The target was peptide methionine sulfoxide reductase from Alphaproteobacteria, possibly a single domain of it: MSDRVEAFLAGLGRLPKGYSEGNHAGRRYGVTLAGSGDGRRRWLYAEELGGSGRISCNIYLDREGKALLRPCEMPLDKVIDFVLGFRAG

The starting binder was a nanobody (VHH): EVQLVESGGGLVQPGRSLTLSCAASGFTISTNSMGWYRQAPGKQRELVALIAAQFTIYADSVKGRFTISRDNAKNSIYLQMNSLRPEDTALYYCAKLGYRVTTEIVLTAKYWGQGTQVTVSS

Here is the predicted structure of the unmutated complex.
């Protein structure tokens, strides 16, 4: 359980900043990792090219250093599985 | 047992640089979120910089002047502080973030070092 969260965070670390393309589960995705200028908000967005798959997750940071990774209207496991299985290129 | 040991603090003149170090033991920093916090006398502890996976986030007051980094081989994080100002004077703490998983992931600072003092004065 905690191993998946650590692997997920590591997987986020290997994603290219900005827009990139790659594969997940045999499907092609466009992936954006972006953020606000103040660094307090970031988001991960992925869209299947030629299909309907979609990943959306917000990342918030408050002044006390609390960070929240919140999926946008989808299960957390869906976001984790995408990141763990996505291969850029 | 989680332990965090800060070092590198000192007295410096405005405009100078310092590098803080934090040696971690009892866990592997490569798979954990870490941060630098500071507390001036009479004030609340505040975030300075956070490193989580590829995310680096800085307090507005230090953005462009401070850089957080990690060295996984030494199990350590660093804070490079450039263009120091008197208002940067504070006790600087290294922290390990914990996480809670529900429908979302929440990261908060859970373990703290004892701190290293940085004093910026002419």
């Amino acid at each position: 359980m905690s191993d998946r969260v650590e692997a997920f965070l590591a997987g986020l670390g290997r994603l290219p900043k900005g827009y990139s393309e790659g594969n997940h589960a045999g499907r092609r995705y466009g992936v954006t990792l972006a953020g606000s200028g103040d660094g307090r908000r970031r988001w991960l967005y992925a869209e299947e090219l030629g299909g309907s798959g979609r990943i959306s997750c917000n990342i918030y940071l408050d002044r006390e250093g609390k960070a929240l990774l919140r999926p946008c209207e989808m299960p957390l496991d869906k976001v984790i599985d995408f990141v763990l299985g996505f291969r850029a290129g | 047992e989680v332990q965090l040991v800060e070092s590198g603090g000192g007295l410096v003149q405005p405009g100078r640089s310092l590098t803080l170090s934090c040696a971690a033991s009892g866990f592997t920093i490569s798979t954990n979120s870490m941060g630098w916090y500071r507390q001036a006398p009479g004030k609340q502890r505040e975030l300075v910089a956070l490193i989580a996976a590829q995310f680096t986030i800085y307090a507005d007051s230090v953005k462009g002047r401070f850089t957080i980094s990690r060295d996984n081989a030494k199990n350590s994080i660093y804070l490079q502080m450039n263009s120091l100002r008197p208002e940067d004077t504070a006790l600087y703490y290294c922290a390990k973030l914990g996480y809670r998983v529900t429908t979302e992931i929440v990261l908060t600072a859970k373990y703290w070092g004892q701190g290293t003092q940085v004093t910026v004065s002419s």

The site combined a target helix, running through Val5, Phe8, Leu9 and Gly13, with strand residues including Ile59, Leu61 and Gly65 to Arg70. The binder's CDR2 loop lay against target Leu12, Gly13, Ile59 and Leu61, while CDR3 paired its backbone with target Ala67 and Leu69 and reached across to the helix. Numbering is sequential along each chain and follows no antibody scheme.

All structures, and all verdicts on whether binding grew, shrank or held, came from computation rather than measurement. Each step mutated the best binder so far, called the reference, and was compared with it.

## Step 1: Leu50Asp

Leu50Asp lowered predicted affinity. This CDR2 leucine had no steady target contact, yet the variant could not be placed reliably on the target. Lost contacts did not explain the result, though a charge here may have unsettled the binder's own packing.

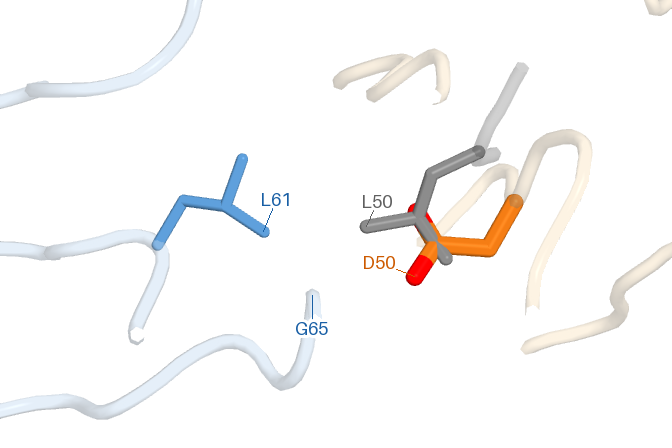
Leu50Asp near target Leu61 and Gly65, with the old side chain gray, the new one orange and target residues blue. Throughout, dashed lines are the polar contacts of just the one model drawn; the text counts only contacts that most of the models share.

## Step 2: Thr102Val and Ile105Thr

With Thr102Val and Ile105Thr, computed binding went down sharply. In CDR3, Thr102 had only grazed target Leu76, whereas Ile105 had packed among target Val5, Phe8, Leu69 and Leu76. No convincing complex emerged. A smaller, polar residue in that hydrophobic patch was the likelier cause, though neither mutation was tested alone.

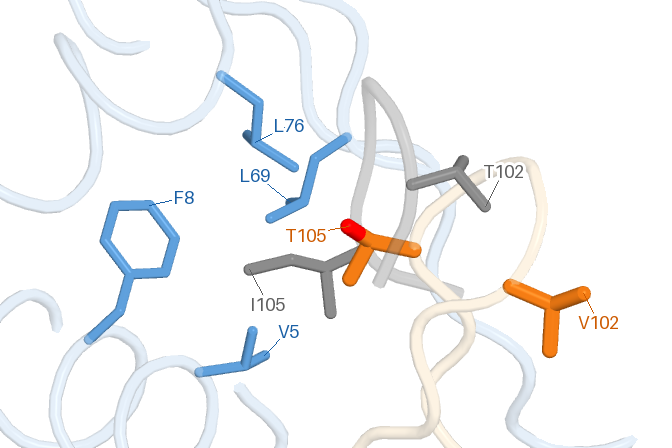
Ile105Thr and Thr102Val, with target Val5, Phe8, Leu69 and Leu76.

## Step 3: Tyr99Gly

Tyr99Gly left predicted affinity about the same. The CDR3 tyrosine had rested on target Val5 and Glu6, hydrogen bonding to the latter, while glycine only brushed Val5. Those contacts seemed dispensable here, but the reference kept its tyrosine.

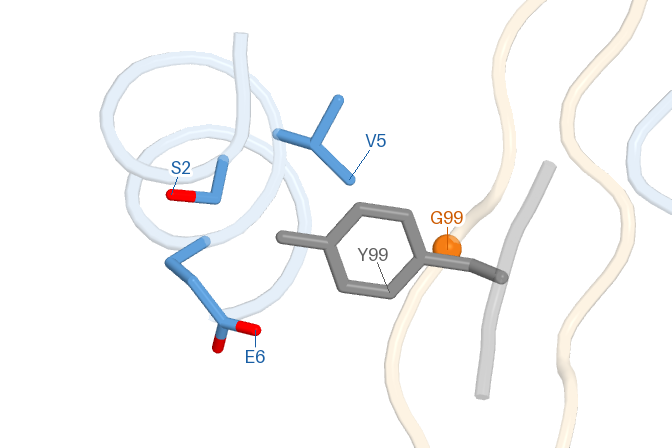
Tyr99Gly beside target Ser2, Val5 and Glu6.

## Step 4: Thr102Tyr and Thr103Ile

Thr102Tyr with Thr103Ile underperformed badly in silico. Both CDR3 threonines had sat at the edge of the site, skimming target Leu76 and, for Thr103, Pro71. The variant had no dependable binding geometry, perhaps because bulkier side chains distorted the loop.

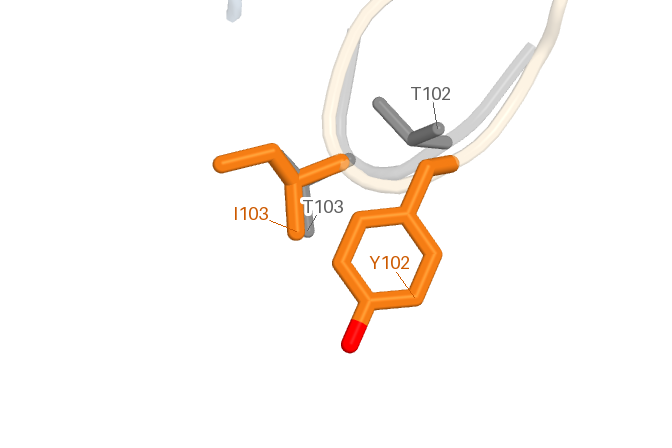
The binder's Thr102Tyr and Thr103Ile, with no target residue near enough to draw.

## Step 5: Gln54Tyr and Glu104Ala

Computed binding held roughly steady with Gln54Tyr and Glu104Ala, and neither was kept. In CDR2, Tyr54 retained the contact with target Gly13 and added Ala10. In CDR3, Ala104 still touched target Arg70 but lost the glutamate's salt bridge. The two effects may have been small, or may have cancelled.

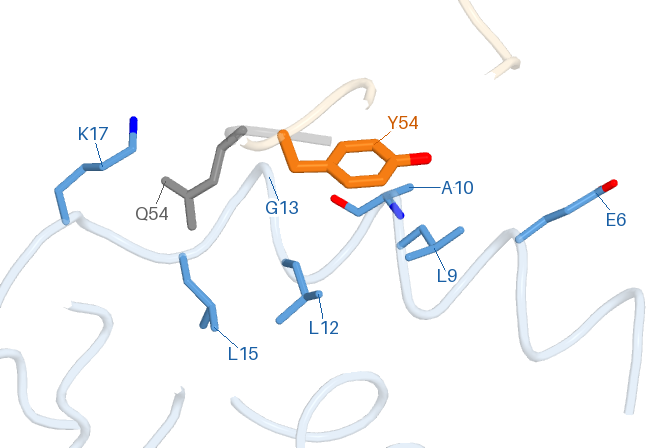
Gln54Tyr, with target residues including Ala10, Leu12 and Gly13.

## Step 6: Val106Glu

Val106Glu made little difference to predicted affinity and was set aside. Like valine, the CDR3 glutamate lay against target Lys66 and Leu68, and it added a salt bridge to Lys66. The cost of stripping water from the charges may have offset their attraction.

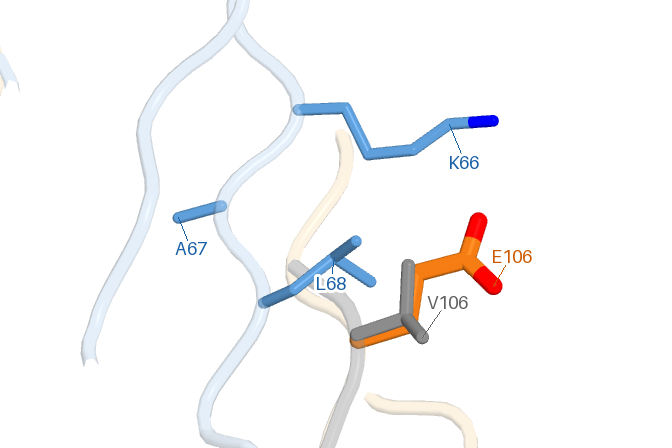
Val106Glu alongside target Lys66, Ala67 and Leu68.

## Step 7: Tyr58Arg and Leu107Asp

After Tyr58Arg and Leu107Asp, predicted affinity fell steeply. Tyr58 in CDR2 had scarcely reached target Asp38, but Leu107 in CDR3 had covered target Ala67 and Leu69 and shared a backbone hydrogen bond with Ala67. The variant's placement was uncertain. Burying a carboxylate against that nonpolar strand surface was plausibly costly, although the arginine may have contributed.

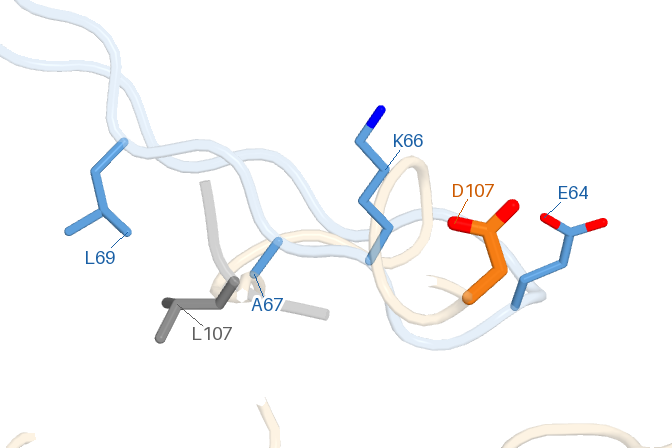
Leu107Asp, laid onto the earlier design's pose, near target Glu64, Lys66, Ala67 and Leu69.

## Step 8: Gln54Asp and Ile57Leu

The variant carrying Gln54Asp and Ile57Leu outperformed the reference in silico and replaced it. Binder Asp54 sat on target Gly13, as glutamine had. Leu57, also in CDR2, kept the contact with target Leu61 and added Arg40 and Tyr60, while binder Leu107 slipped off target Leu69. Leucine's different branching may have fitted this surface better, but the mutations were not separated.

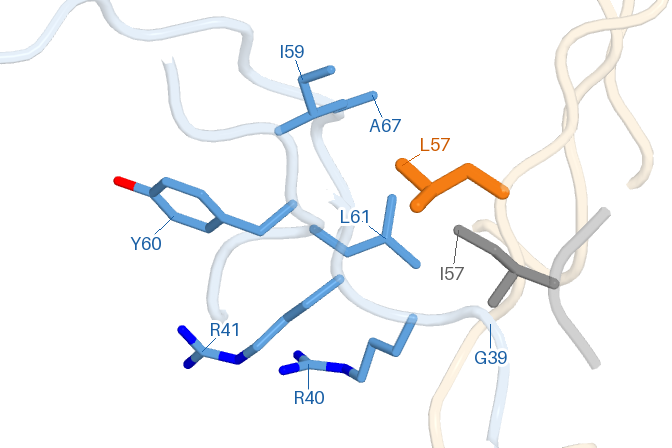
Ile57Leu among target residues including Arg40, Ile59, Tyr60 and Leu61.

## Step 9: Ser33Arg and Ile105Arg

Ser33Arg and Ile105Arg together were expected to hurt binding severely. Ser33 in CDR1 had hydrogen bonded to target Glu6, and binder Ile105 had occupied the hydrophobic patch around target Phe8. With two long, charged side chains in their place, no trustworthy arrangement was found. Either could have been responsible.

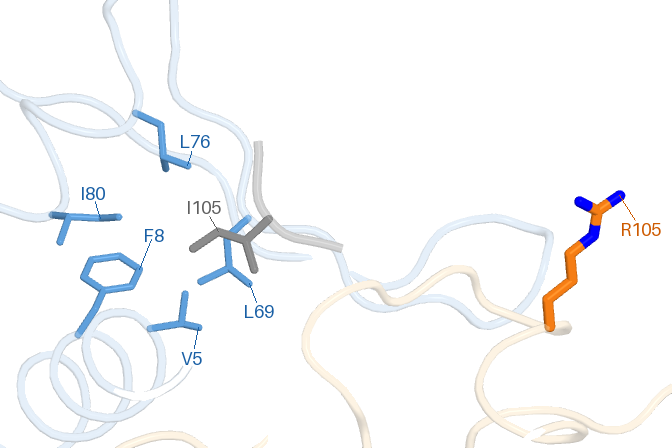
Ile105Arg, overlaid on the earlier design's pose, with target Val5, Phe8, Leu69, Leu76 and Ile80.

## Step 10: Ile105Arg

Ile105Arg alone gave far lower predicted affinity. The complex was again poorly defined, so this mutation did not need Ser33Arg to do harm. Target Val5, Phe8, Leu69 and Leu76, which had surrounded the isoleucine, presumably offered nothing to compensate a buried charge.

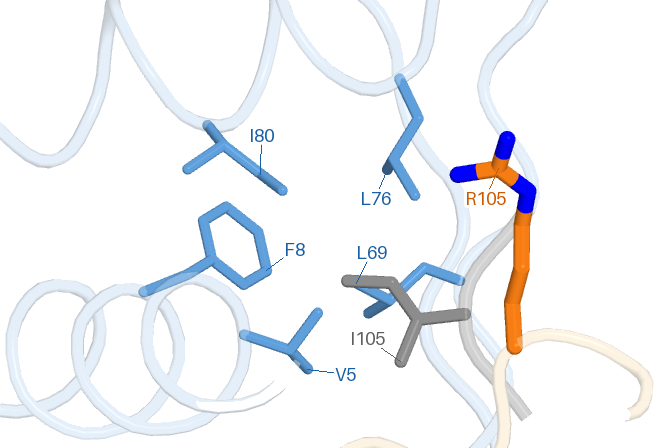
Ile105Arg with target Val5, Phe8, Leu69, Leu76 and Ile80.

## Step 11: Ser33Val and Leu107Ile

With Ser33Val and Leu107Ile, predicted affinity rose, and both entered the reference. Binder Val33 gave up serine's hydrogen bonds to target Glu6 for a light touch on Leu9. Binder Ile107 kept the backbone bond and packing with target Ala67 and restored contact with Leu69.

Elsewhere, binder Tyr99 left target Leu9 and bonded to the backbone of Ser2. Binder Phe55 lost contact with target Arg42, and binder Tyr58 lost a backbone bond to target Gly39. The gain could not be assigned to either mutation.

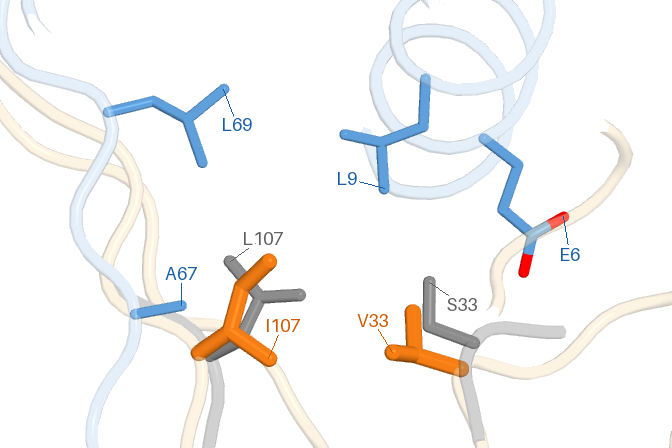
Leu107Ile and Ser33Val, with target Glu6, Leu9, Ala67 and Leu69.

## Step 12: Thr56Glu and Ala59Tyr

Thr56Glu and Ala59Tyr, both in CDR2, sent computed binding down. Thr56 had made a backbone hydrogen bond with target Arg42, which Glu56 hardly touched. Tyr59 exchanged alanine's faint contact with target Leu61 for a hydrogen bond to Arg63, apparently too little to make up for the pair's costs.

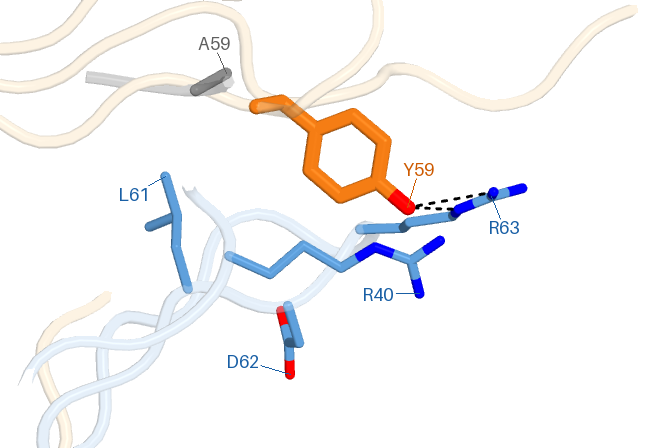
Ala59Tyr near target Arg40, Leu61, Asp62 and Arg63.

## Step 13: Asp54Gly

Asp54Gly roughly matched the reference in silico and was not adopted. Aspartate's packing on target Gly13 gave way to glancing contacts with Leu9, Leu12, Gly13 and Leu33. Binder Phe55 regained target Arg42, while binder Ala52 and Ala53 came away from the helix. The aspartate thus seemed unnecessary, which pointed indirectly to Leu57 in step 8.

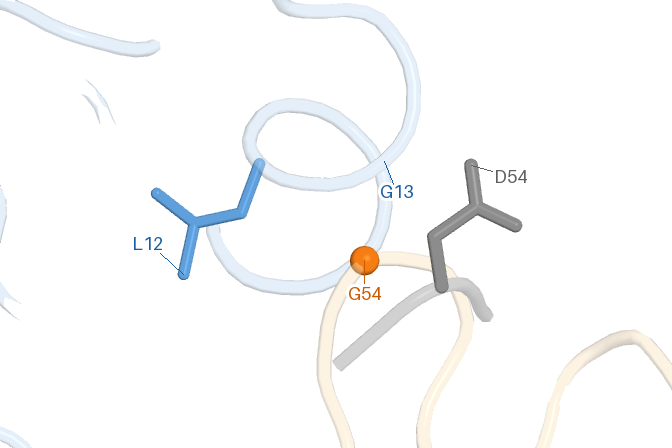
Asp54Gly by target Leu12 and Gly13, with the old binder laid onto the new pose.

## Step 14: Val33Ile

Val33Ile raised predicted affinity and was carried forward. Where valine had only just reached target Leu9, isoleucine packed against it, although binder Tyr99 lost its packing on target Glu6. The extra carbon probably closed a gap between CDR1 and the nonpolar face of the helix.

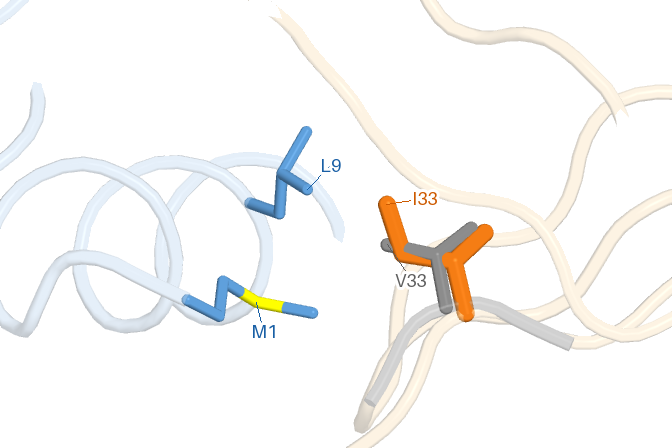
Val33Ile with target Met1 and Leu9.

## Step 15: Asn32Phe and Tyr99Asn

For Asn32Phe with Tyr99Asn, predicted affinity was much lower. Asn32 in CDR1 had made no lasting target contact, while binder Tyr99 had lain on target Ser2 and Val5 and bonded to the Ser2 backbone. The variant could not be positioned with confidence. Glycine's earlier tolerance at position 99 cast some suspicion on the bulky phenylalanine, but the reference had changed since then.

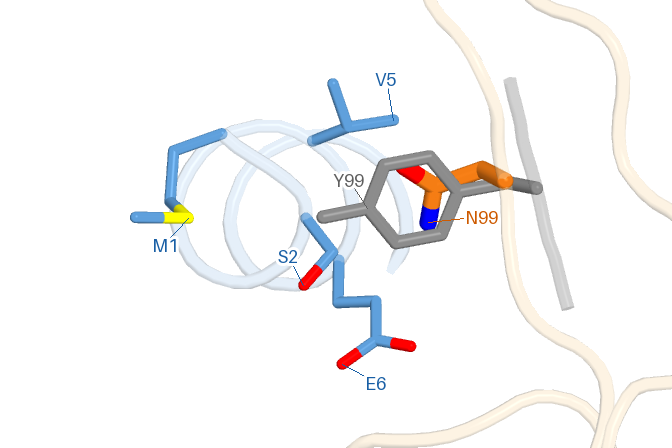
Tyr99Asn beside target Met1, Ser2, Val5 and Glu6.

## Step 16: Tyr99Gln and Ile105Val

Tyr99Gln plus Ile105Val underperformed by a wide margin in silico. Binder Gln99 reproduced tyrosine's contacts with target Ser2 and Val5. Binder Val105 kept its backbone bond to target Leu69 and most of its packing, but no longer reached Phe8. An underfilled hydrophobic patch was a reasonable explanation, though the valine was not tested alone.

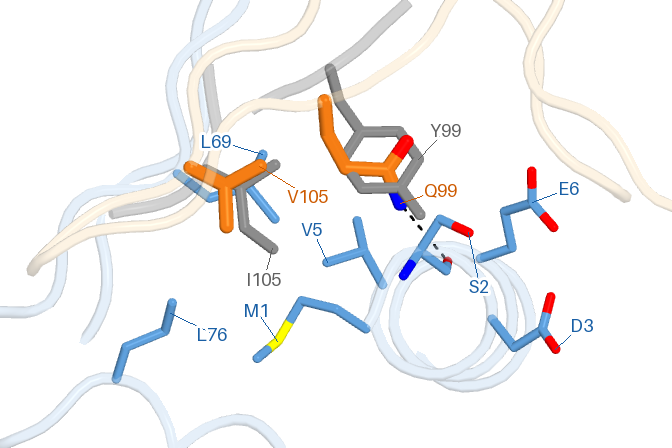
Ile105Val and Tyr99Gln, with target residues including Ser2, Val5, Leu69 and Leu76.

## Step 17: Thr102Gly and Thr103Asp

Thr102Gly and Thr103Asp were expected to hurt binding. Their marginal contacts with target Pro71 and Leu76 persisted, and farther off, binder Leu57 lost its packing on target Ile59. The local contacts did not account for the decline, which may have reflected altered CDR3 flexibility.

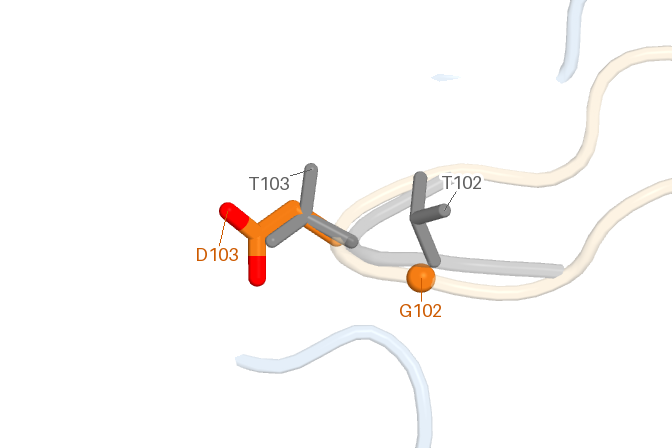
The binder's Thr102Gly and Thr103Asp, with no target residue close enough to show.

## Step 18: Ala52Leu and Ile107Leu

Combining Ala52Leu with Ile107Leu drove computed binding far down. Leu52 in CDR2 met target Leu9, as alanine had, and binder Leu107 held target Ala67 and added Leu69, which Ile107 no longer packed against in this reference.

Binder Ala53 shifted from target Ala10 to Gly13, binder Phe55 gained target Arg42 and Ile59, and framework Tyr37 lost its hydrogen bond and packing with target Gly65. The larger residue at 52 may have pushed the binder out of position, but a share for Ile107Leu could not be excluded.

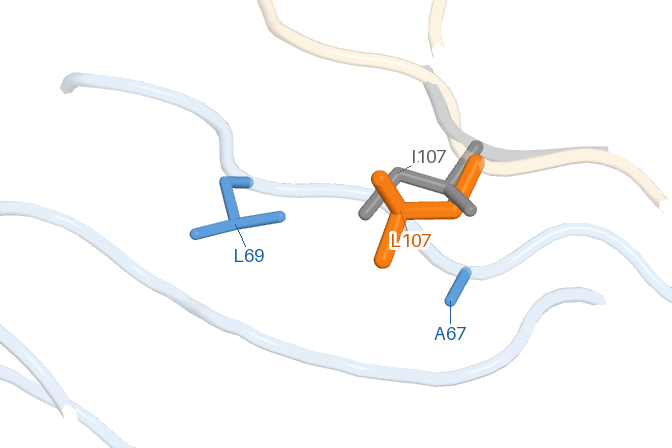
Ile107Leu with target Ala67 and Leu69.

## The final design and its interface

The best design was the reference from step 14. It carried Ser33Ile, Gln54Asp, Ile57Leu and Leu107Ile, had a confidently modelled interface, and showed far higher predicted affinity than the start.

Its sequence was: EVQLVESGGGLVQPGRSLTLSCAASGFTISTNIMGWYRQAPGKQRELVALIAADFTLYADSVKGRFTISRDNAKNSIYLQMNSLRPEDTALYYCAKLGYRVTTEIVITAKYWGQGTQVTVSS

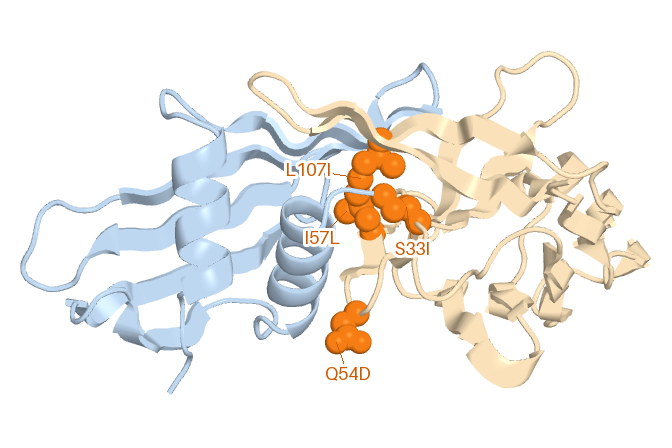
The whole final complex, with the target pale blue, the binder pale orange and side chains that differ from the start as orange spheres.

The predictions favored closely fitted hydrophobic side chains, supported by backbone pairing between CDR3 and the target strand. Binder Ile105 filled the patch formed by target Val5, Phe8, Leu69 and Leu76, and every variant that replaced it fared far worse. Binder Ile33 against target Leu9 was the one gain traced to a single mutation. Binder Leu57 on target Arg42, Ile59 and Leu61, and binder Ile107 on target Ala67, each arrived in a favorable pair. Around them, the binder's small Ala52 and Ala53 and aromatic Phe55 covered the helix, while framework Tyr37 and Leu47 met target Gly65.

Binder positions 54 and 106 were more forgiving, and an added salt bridge to target Lys66 brought no predicted benefit. The predictions disfavored aspartate at binder position 50 and arginine at 105. On the evidence of paired mutations, they also disfavored aspartate at 107, extra bulk at 32 or 52, Glu56 with Tyr59, and replacing the threonines at 102 and 103. Above all, they favored isoleucine-sized nonpolar side chains at 33 and 105, with charge kept off the target's hydrophobic surface.